# Side-chain swaps in a nanobody against a Ligilactobacillus DUF1934 protein

Target, a DUF1934 domain-containing protein from an unclassified Ligilactobacillus: MAERGIPVNIHIETRHWQDGERDDLTQDVTGHYVQMGDTLYLRYDEQLDNQPPAVVTMRIKADGTVRLSRNHEELQMKLFFAANQRVEATYRTPYGLIPIDTETTNLNVAVNRTPLMGTVAIDYRLYTDGQPLGKYQIRLHFNA

Starting nanobody (VHH): EVQLVESGGGLVQAGGSLRLSCVASGIRILFYLMAWYRQPPGNERDWVATILGGYIKYADSVKGRFTVSRDNAKNTLYLQMNSLEPEDTATYYCWDGRHIIWGQGTLVTVSS

Predicted starting complex, target first:
């Protein structure tokens, strides 16, 4: 991204189910919104104790697909969400790529420009090397 | 607060076996990328093995000799080391990929 964009407040809830266990995370952060052509960018820092932040970027394209990247130190995860599709993701580590697939089961985006605000809801599953890893939900809203 | 505590290191003769443990608190290791690393004396830290869900990968230098496992009820990661060689002498560390946190390490010395 060439510009920082419009400052926004972002509330993110993530829910994760794996092997009969559940883990939830809620974050309230400030970030930036950028529109470049027909692609929307939402970028924020995930603050971690005594470490550089993880940088999260969400790209929302006009075709309804969403790309999520999370960069933290030498770790980079890139997930691709497309309604009712299972596609390859990348999880780059210092010791190589971890083979993961993303299967999107629900994908809804709503953005209003005036006032600037929006919501993103994503339900998905991850697979590692063909085997189920877990189920996930992202619920994000932002406003300027 | 996330903490990782390694144990099980010690002195062992070449050809022997050891089992290392990493007890985690403040994080459920089931949900996250976890790894074992080792630091030979006077050298940089080397990756040993990684686990995410049912996916496990090993460094070539330990493949076939080391086994990673996890006990979710005890929130503990294990490293079973067999057929140990003097080159395996190192401080072994547990690593949490979500928070990029290391344990204090446990020393393994393999005598020739």
């Amino acid at each position: 991204m060439a510009e920082r964009g419009i400052p926004v407040n972002i509330h993110i809830e993530t829910r994760h189910w794996q092997d009969g266990e559940r883990d939830d995370l809620t974050q309230d952060v400030t970030g930036h919104y950028v529109q470049m052509g027909d692609t929307l960018y939402l970028r924020y820092d995930e603050q971690l104790d005594n470490q550089p932040p993880a940088v999260v970027t969400m790209r929302i394209k006009a075709d309804g697909t969403v790309r999520l990247s999370r960069n933290h130190e030498e770790l980079q995860m890139k997930l691709f969400f497309a309604a009712n599709q299972r596609v390859e993701a990348t999880y780059r580590t210092p010791y190589g790529l971890i083979p993961i697939d993303t299967e999107t089961t629900n994908l809804n985006v709503a953005v209003n420009r005036t006032p600037l605000m929006g919501t993103v809801a994503i339900d998905y599953r991850l697979y590692t090397d063909g085997q189920p890893l877990g189920k996930y939900q992202i619920r994000l809203h932002f406003n300027a | 607060e996330v903490q990782l505590v390694e144990s099980g290191g010690g002195l062992v003769q070449a050809g022997g076996s050891l089992r290392l443990s990493c007890v985690a608190s403040g994080i459920r290791i089931l949900f996250y990328l976890m790894a074992w690393y080792r630091q030979p004396p006077g050298n940089e830290r080397d990756w040993v093995a990684t686990i995410l869900g049912g996916y496990i990968k090993y460094a070539d230098s330990v493949k076939g000799r080391f086994t990673v496992s996890r006990d979710n009820a005890k929130n503990t990661l294990y490293l079973q080391m067999n057929s140990l060689e003097p080159e395996d002498t190192a401080t072994y560390y547990c690593w949490d990929g979500r928070h990029i946190i290391w344990g204090q390490g446990t020393l393994v010395t393999v005598s020739s």

The site combined strands and loops. The binder's CDR1 lay along the target's polar stretch from His16 to Asp23, its framework and CDR2 met target Tyr95 and Ile98, and CDR3 reached target Glu46, Gln51 and the region from Arg70 to Leu75.

All structures and binding effects here came from prediction rather than measurement. Numbering is sequential along each chain, with no antibody scheme. Each round's swaps were made on the incumbent, the best binder so far.

## Round 1: p.His99Arg

With p.His99Arg in CDR3, engagement with the target was predicted to be roughly preserved. Both residues hydrogen-bonded to target Gln51 through their backbone, which probably made the side chain secondary. The starting design remained the incumbent.

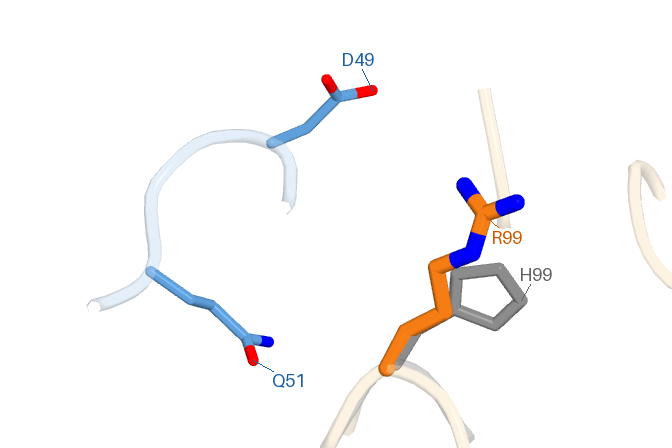
p.His99Arg near target Asp49 and Gln51, with the old side chain gray, the new one orange and target residues blue. Throughout, dashed lines are the polar contacts of just the one model drawn; the discussion ignores those that don't recur across predictions.

## Round 2: p.Leu33Val and p.Thr50Phe

This pair was likely a large setback and was dropped. Binder Leu33 had rested against target Tyr91 and Ile98, and binder Thr50 had hydrogen-bonded to target Tyr95. The variant could not be placed reliably. Valine's shorter reach or phenylalanine's bulk and missing hydroxyl could have been responsible.

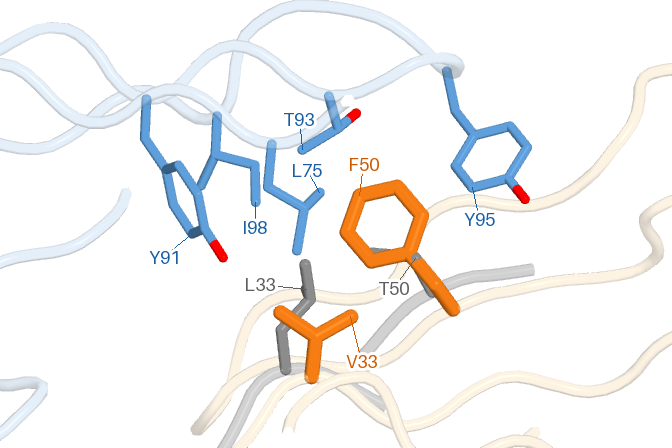
p.Leu33Val and p.Thr50Phe with target Tyr91, Tyr95 and Ile98.

## Round 3: p.Arg28Asn and p.Arg98Asn

In short, predicted binding pointed steeply downward, and the incumbent stayed. Binder Arg28 and Arg98 had formed salt bridges with target Glu21 and Glu46, respectively. Short, neutral asparagines cannot form those bridges, which may explain why no dependable complex emerged.

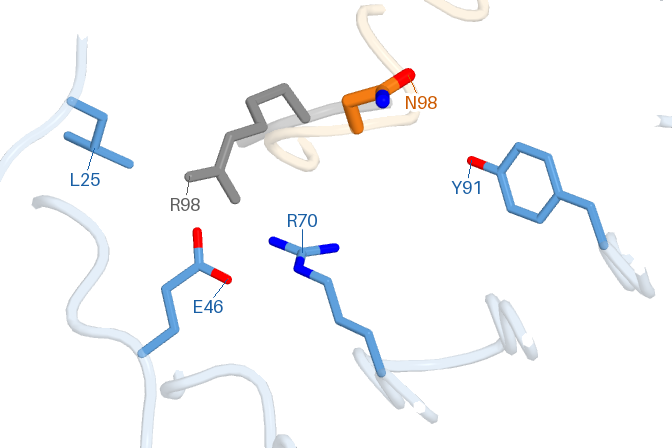
p.Arg98Asn with target Glu46, Arg70 and Tyr91.

## Round 4: p.Tyr55Phe

This CDR2 swap was flagged for a possible affinity loss and set aside. Either ring lay against target Ile98, Pro99, Thr128 and Asp129. The hydroxyl evidently mattered, but the contacts did not show why.

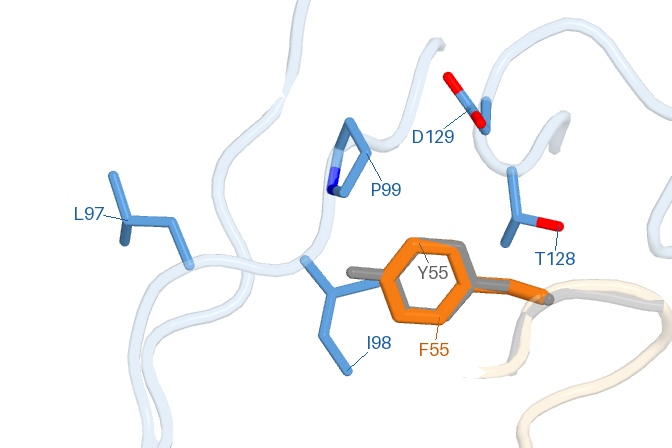
p.Tyr55Phe with target Ile98, Pro99, Thr128 and Asp129.

## Round 5: p.Gly53Ser and p.Trp95Phe

Modelled binding went down with this pair, so neither was kept. Binder Ser53 added a hydrogen bond to target Gln18, and binder Phe95 still touched target Leu75. Nearby, binder Arg98 gained packing and a backbone hydrogen bond with target Arg70, while binder Ile100 traded target Leu75 for Leu48. The smaller ring or the loss of glycine's flexibility may have outweighed the new bonds.

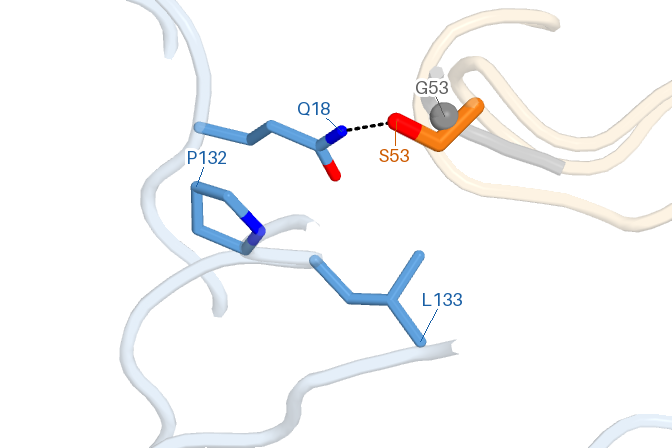
p.Gly53Ser with target Gln18, Pro132 and Leu133.

## Round 6: p.Phe31Leu and p.Ile100Ser

Once the binder took on these swaps, its predicted engagement was badly impaired, and both were discarded. Binder Phe31 had spanned target His16, Gln18, Glu21, Arg22 and Asp23, while binder Ile100 had leaned on target His72 and Leu75. The variant's placement was uncertain, plausibly because two loops lost packing surface at once.

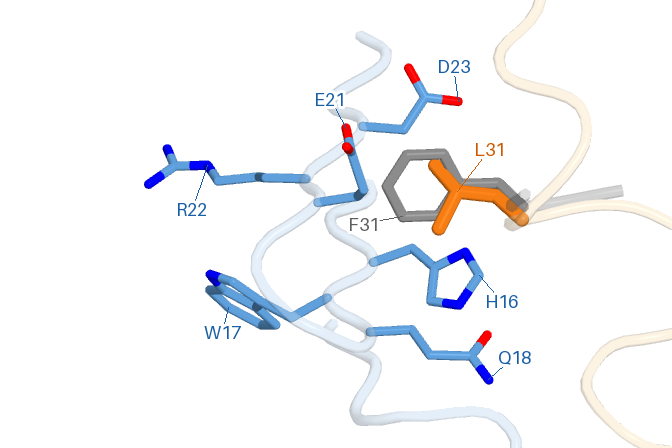
p.Phe31Leu with target His16, Gln18, Glu21 and Asp23.

## Round 7: p.Tyr32Asp and p.Ile100Ala

These swaps were likely a setback, leaving the incumbent in place. Binder Asp32 lost tyrosine's hydrogen bond to target Asp23, which could also repel it. Binder Ala100 only grazed target Gln51, His72 and Glu73. Binder Leu33 picked up target Leu75, but binder Thr50 let go of target Tyr95, and the salt bridge to target Glu46 disappeared. The cost could not be assigned to either swap.

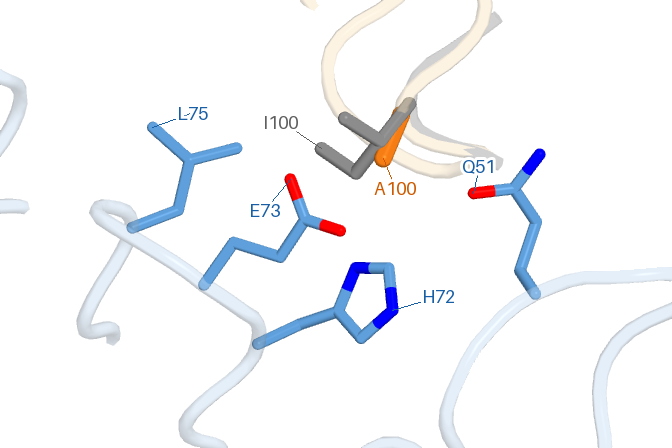
p.Ile100Ala with target Gln51, His72, Glu73 and Leu75.

## Round 8: p.Phe31Asp and p.Trp95Lys

The predicted direction for binding was sharply downward, and the pair was rejected. No trustworthy arrangement emerged. Aspartate put a negative charge where the binder had faced target Glu21 and Asp23, and lysine replaced a ring that had covered target Leu75. Both looked chemically mismatched.

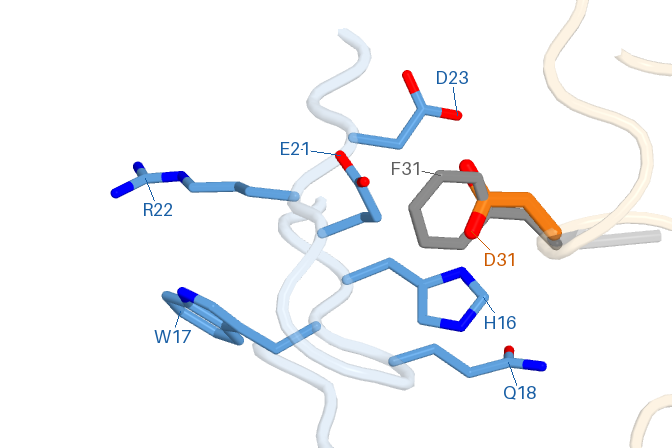
p.Phe31Asp laid onto the earlier design's pose, with target His16, Glu21 and Asp23.

## Round 9: p.Phe31Val and p.Ile101Tyr

This pair drew a flag for a large predicted affinity loss and was dropped. The binding geometry was unresolved. Valine probably could not cover the strand surface as binder Phe31 had. Binder Ile101 had only brushed target Gln51, though a bulky tyrosine there might also have interfered.

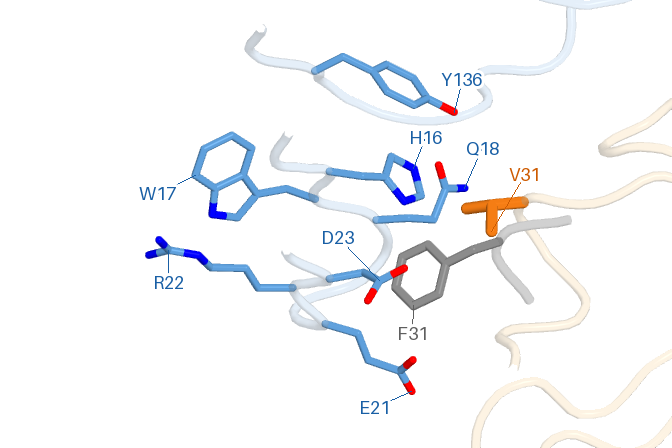
p.Phe31Val with target His16, Gln18, Glu21 and Asp23.

## Round 10: p.Tyr32Arg

Computed binding fell with p.Tyr32Arg, and tyrosine stayed. Although its charge complemented target Asp23, arginine found no lasting partner. The tyrosine's hydrogen bond vanished, as did the backbone bond from binder Leu30 to target Gln18, suggesting that CDR1 had been disturbed.

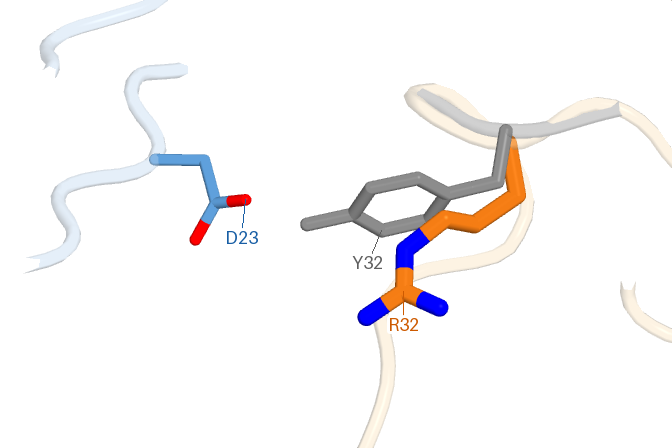
p.Tyr32Arg with target Asp23.

## Round 11: p.Gly53Ser and p.Ile101Asp

With these swaps, engagement was expected to be severely impaired, and neither was kept. Both original residues had scarcely touched the target, so their contacts did not explain why the variant lacked a reliable fit. Binder Ser53 had allowed a defined complex in round 5, casting suspicion on binder Asp101 or the combination.

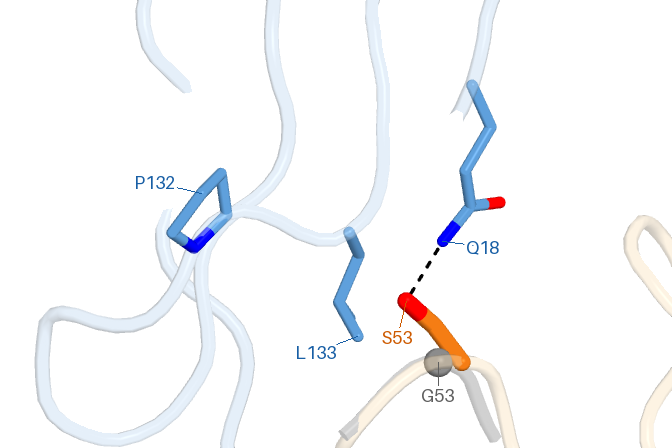
p.Gly53Ser with target Gln18, Pro132 and Leu133.

## Round 12: p.Phe31Leu

Alone, p.Phe31Leu was likely a setback and was not adopted. Of the ring's target partners, leucine retained only His16. Binder Leu30 lost its backbone bond to target Gln18 and its contact with Glu21, although binder Lys57 gained a hydrogen bond to the backbone of target Tyr95. A broad, flat ring apparently suited these strands better. The steeper decline in round 6 suggested that p.Ile100Ser had added harm there.

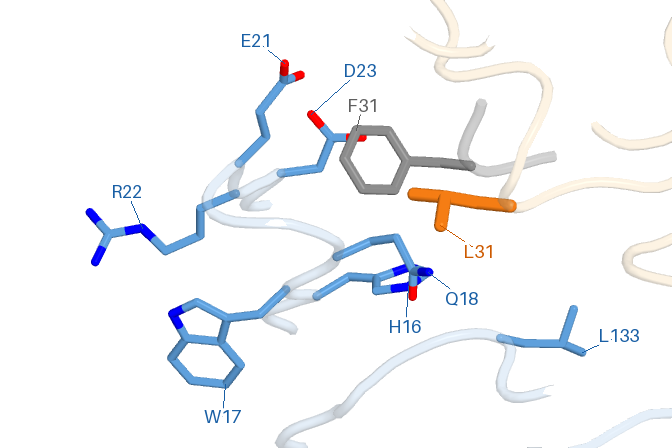
p.Phe31Leu with target His16, Gln18, Glu21 and Leu133.

## Round 13: p.Tyr32His and p.Ile100Ser

Overall, predicted binding headed downward, and the incumbent held. Binder His32 made no stable contact, while binder Ser100 exchanged isoleucine's packing and backbone bond for a hydrogen bond to target Glu73. Binder Leu30 lost its bond to target Gln18 and its contact with Asp19. New packing by binder His99 on target Leu48, and binder Ile101 on target Gln51, apparently did not compensate.

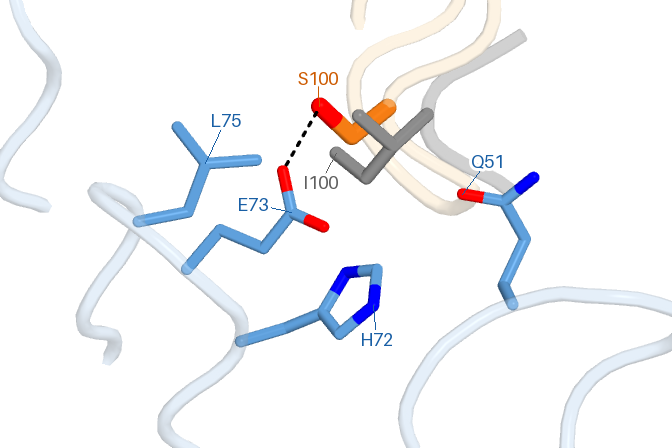
p.Ile100Ser with target Gln51, His72, Glu73 and Leu75.

## Round 14: p.Leu33Phe and p.Ile100Val

The flag here was for a large predicted affinity loss, so both were discarded. No convincing complex was found. Phenylalanine may have crowded target Tyr91 and Ile98, while valine trimmed the side chain facing target His72 and Leu75. This round alone could not separate their effects.

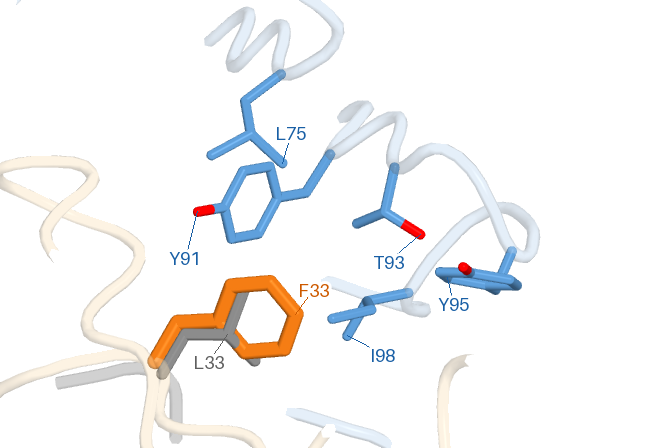
p.Leu33Phe with target Tyr91, Tyr95 and Ile98.

## Round 15: p.Leu30Met and p.Ile56Thr

Predicted binding went up with this pair, which became the incumbent. Binder Met30 kept the backbone bond to target Gln18 and the packing on Gln18 and Glu21, but left Asp19. Binder Arg28 gained a hydrogen bond to the backbone of target Arg22. Flexible methionine may have let CDR1 settle better. Binder position 56 had no persistent contact either way, yet an indirect contribution remained possible.

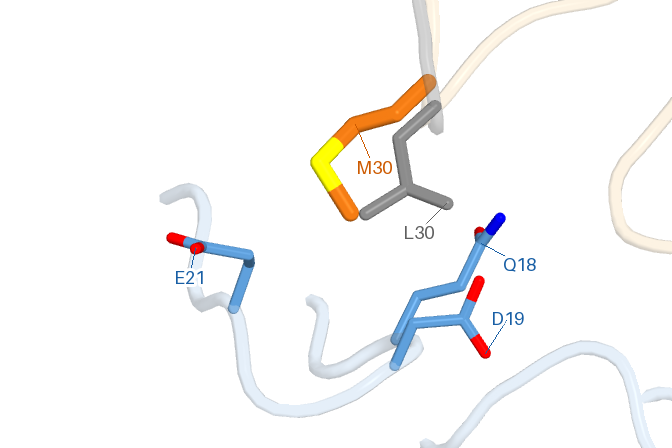
p.Leu30Met with target Gln18, Asp19 and Glu21.

## Round 16: p.Gly54Lys and p.Arg98Tyr

When the new incumbent took on these swaps, its predicted engagement was enhanced, and both were carried forward. Binder Arg98 had paired with target Glu46 but sat near the positive target Arg70. Tyrosine hydrogen-bonded to that glutamate, packed against the arginine and bonded to it through the backbone, plausibly relieving repulsion.

Binder His99 again showed its backbone bond to target Gln51. Binder Tyr32 lost its bond to target Asp23, and binder Leu52 left target Tyr91. Binder Lys54 found no steady partner, but its contribution was not isolated.

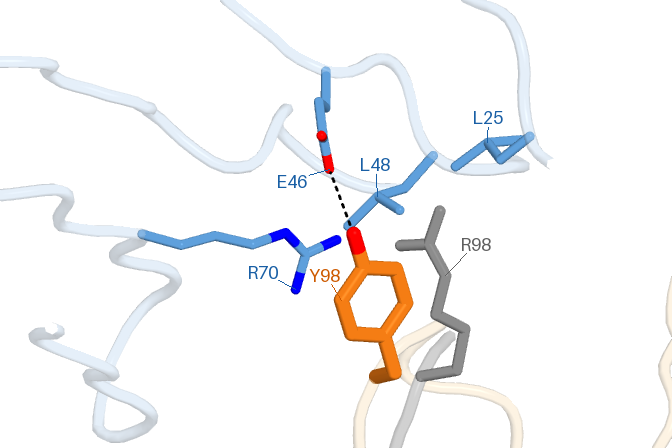
p.Arg98Tyr with target Glu46, Leu48 and Arg70.

## Round 17: p.Ile100Val

This swap was likely an improvement and joined the incumbent. Valine gave up the backbone bond and packing with target Gln51, kept target His72 and Leu75, and added Glu73. Binder His99 gained a backbone bond to target His72. A slightly smaller branched side chain may have seated CDR3 better while retaining packing that alanine and serine lacked. That made p.Leu33Phe the likelier culprit in round 14, although the background differed.

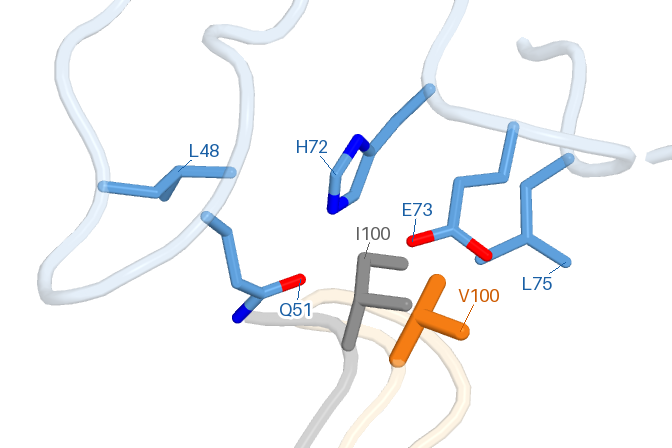
p.Ile100Val with target Gln51, His72, Glu73 and Leu75.

## Round 18: p.Leu33Lys

For p.Leu33Lys, the predicted direction of binding was far downward, and leucine stayed. The variant had no well-defined position on the target. Burying a charge against target Tyr91 and Ile98 was probably costly.

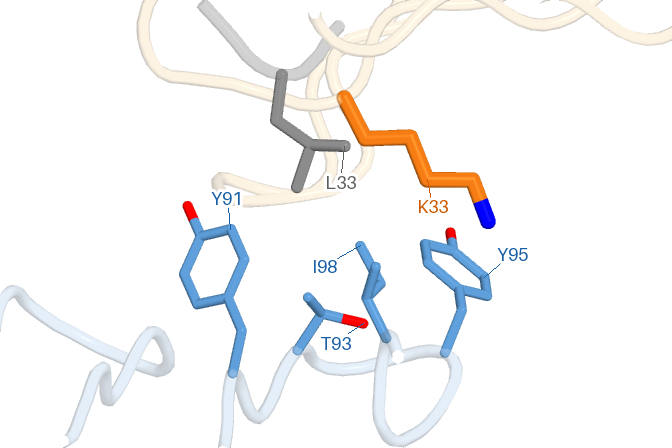
p.Leu33Lys with target Tyr91, Tyr95 and Ile98.

## The resulting design and the target's preferences

The round 17 design was best overall, with predicted binding far better than the start. It carried p.Leu30Met, p.Gly54Lys, p.Ile56Thr, p.Arg98Tyr and p.Ile100Val.

Final sequence: EVQLVESGGGLVQAGGSLRLSCVASGIRIMFYLMAWYRQPPGNERDWVATILGKYTKYADSVKGRFTVSRDNAKNTLYLQMNSLEPEDTATYYCWDGYHVIWGQGTLVTVSS

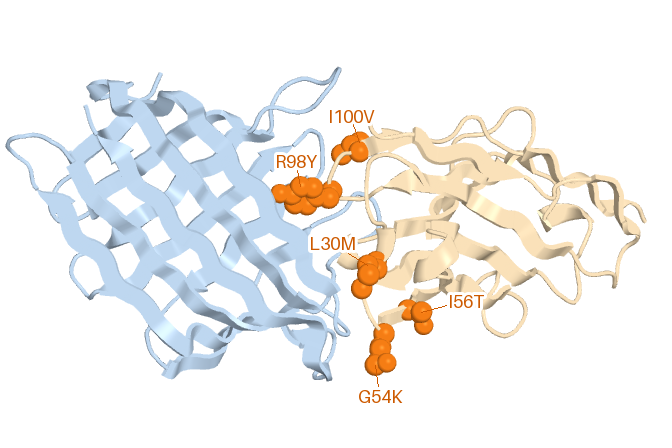
The final complex, with the target pale blue, the binder pale orange and side chains that differ from the start as orange spheres.

In CDR1, the predictions favored aromatic Phe31 across the target's strands, medium-sized hydrophobic Leu33 against target Tyr91 and Ile98, and positive Arg28 beside target Glu21. Binder Tyr32 was best left alone, even though its hydrogen bond did not persist. The favored design also kept binder Tyr37, Trp47, Thr50 and Trp95 around target Tyr95, and the hydroxyl on binder Tyr55.

In CDR3, they favored neutral, aromatic Tyr98, which ended up against target Arg70 and Met77, and compact, hydrophobic Val100. Binder Tyr98 and Met30 were supported only alongside their partner swaps, while binder position 99 worked through its backbone and tolerated arginine.

The predictions argued against shrinking binder Phe31, resizing binder Leu33, putting charges at these packing positions, or removing both salt bridges together.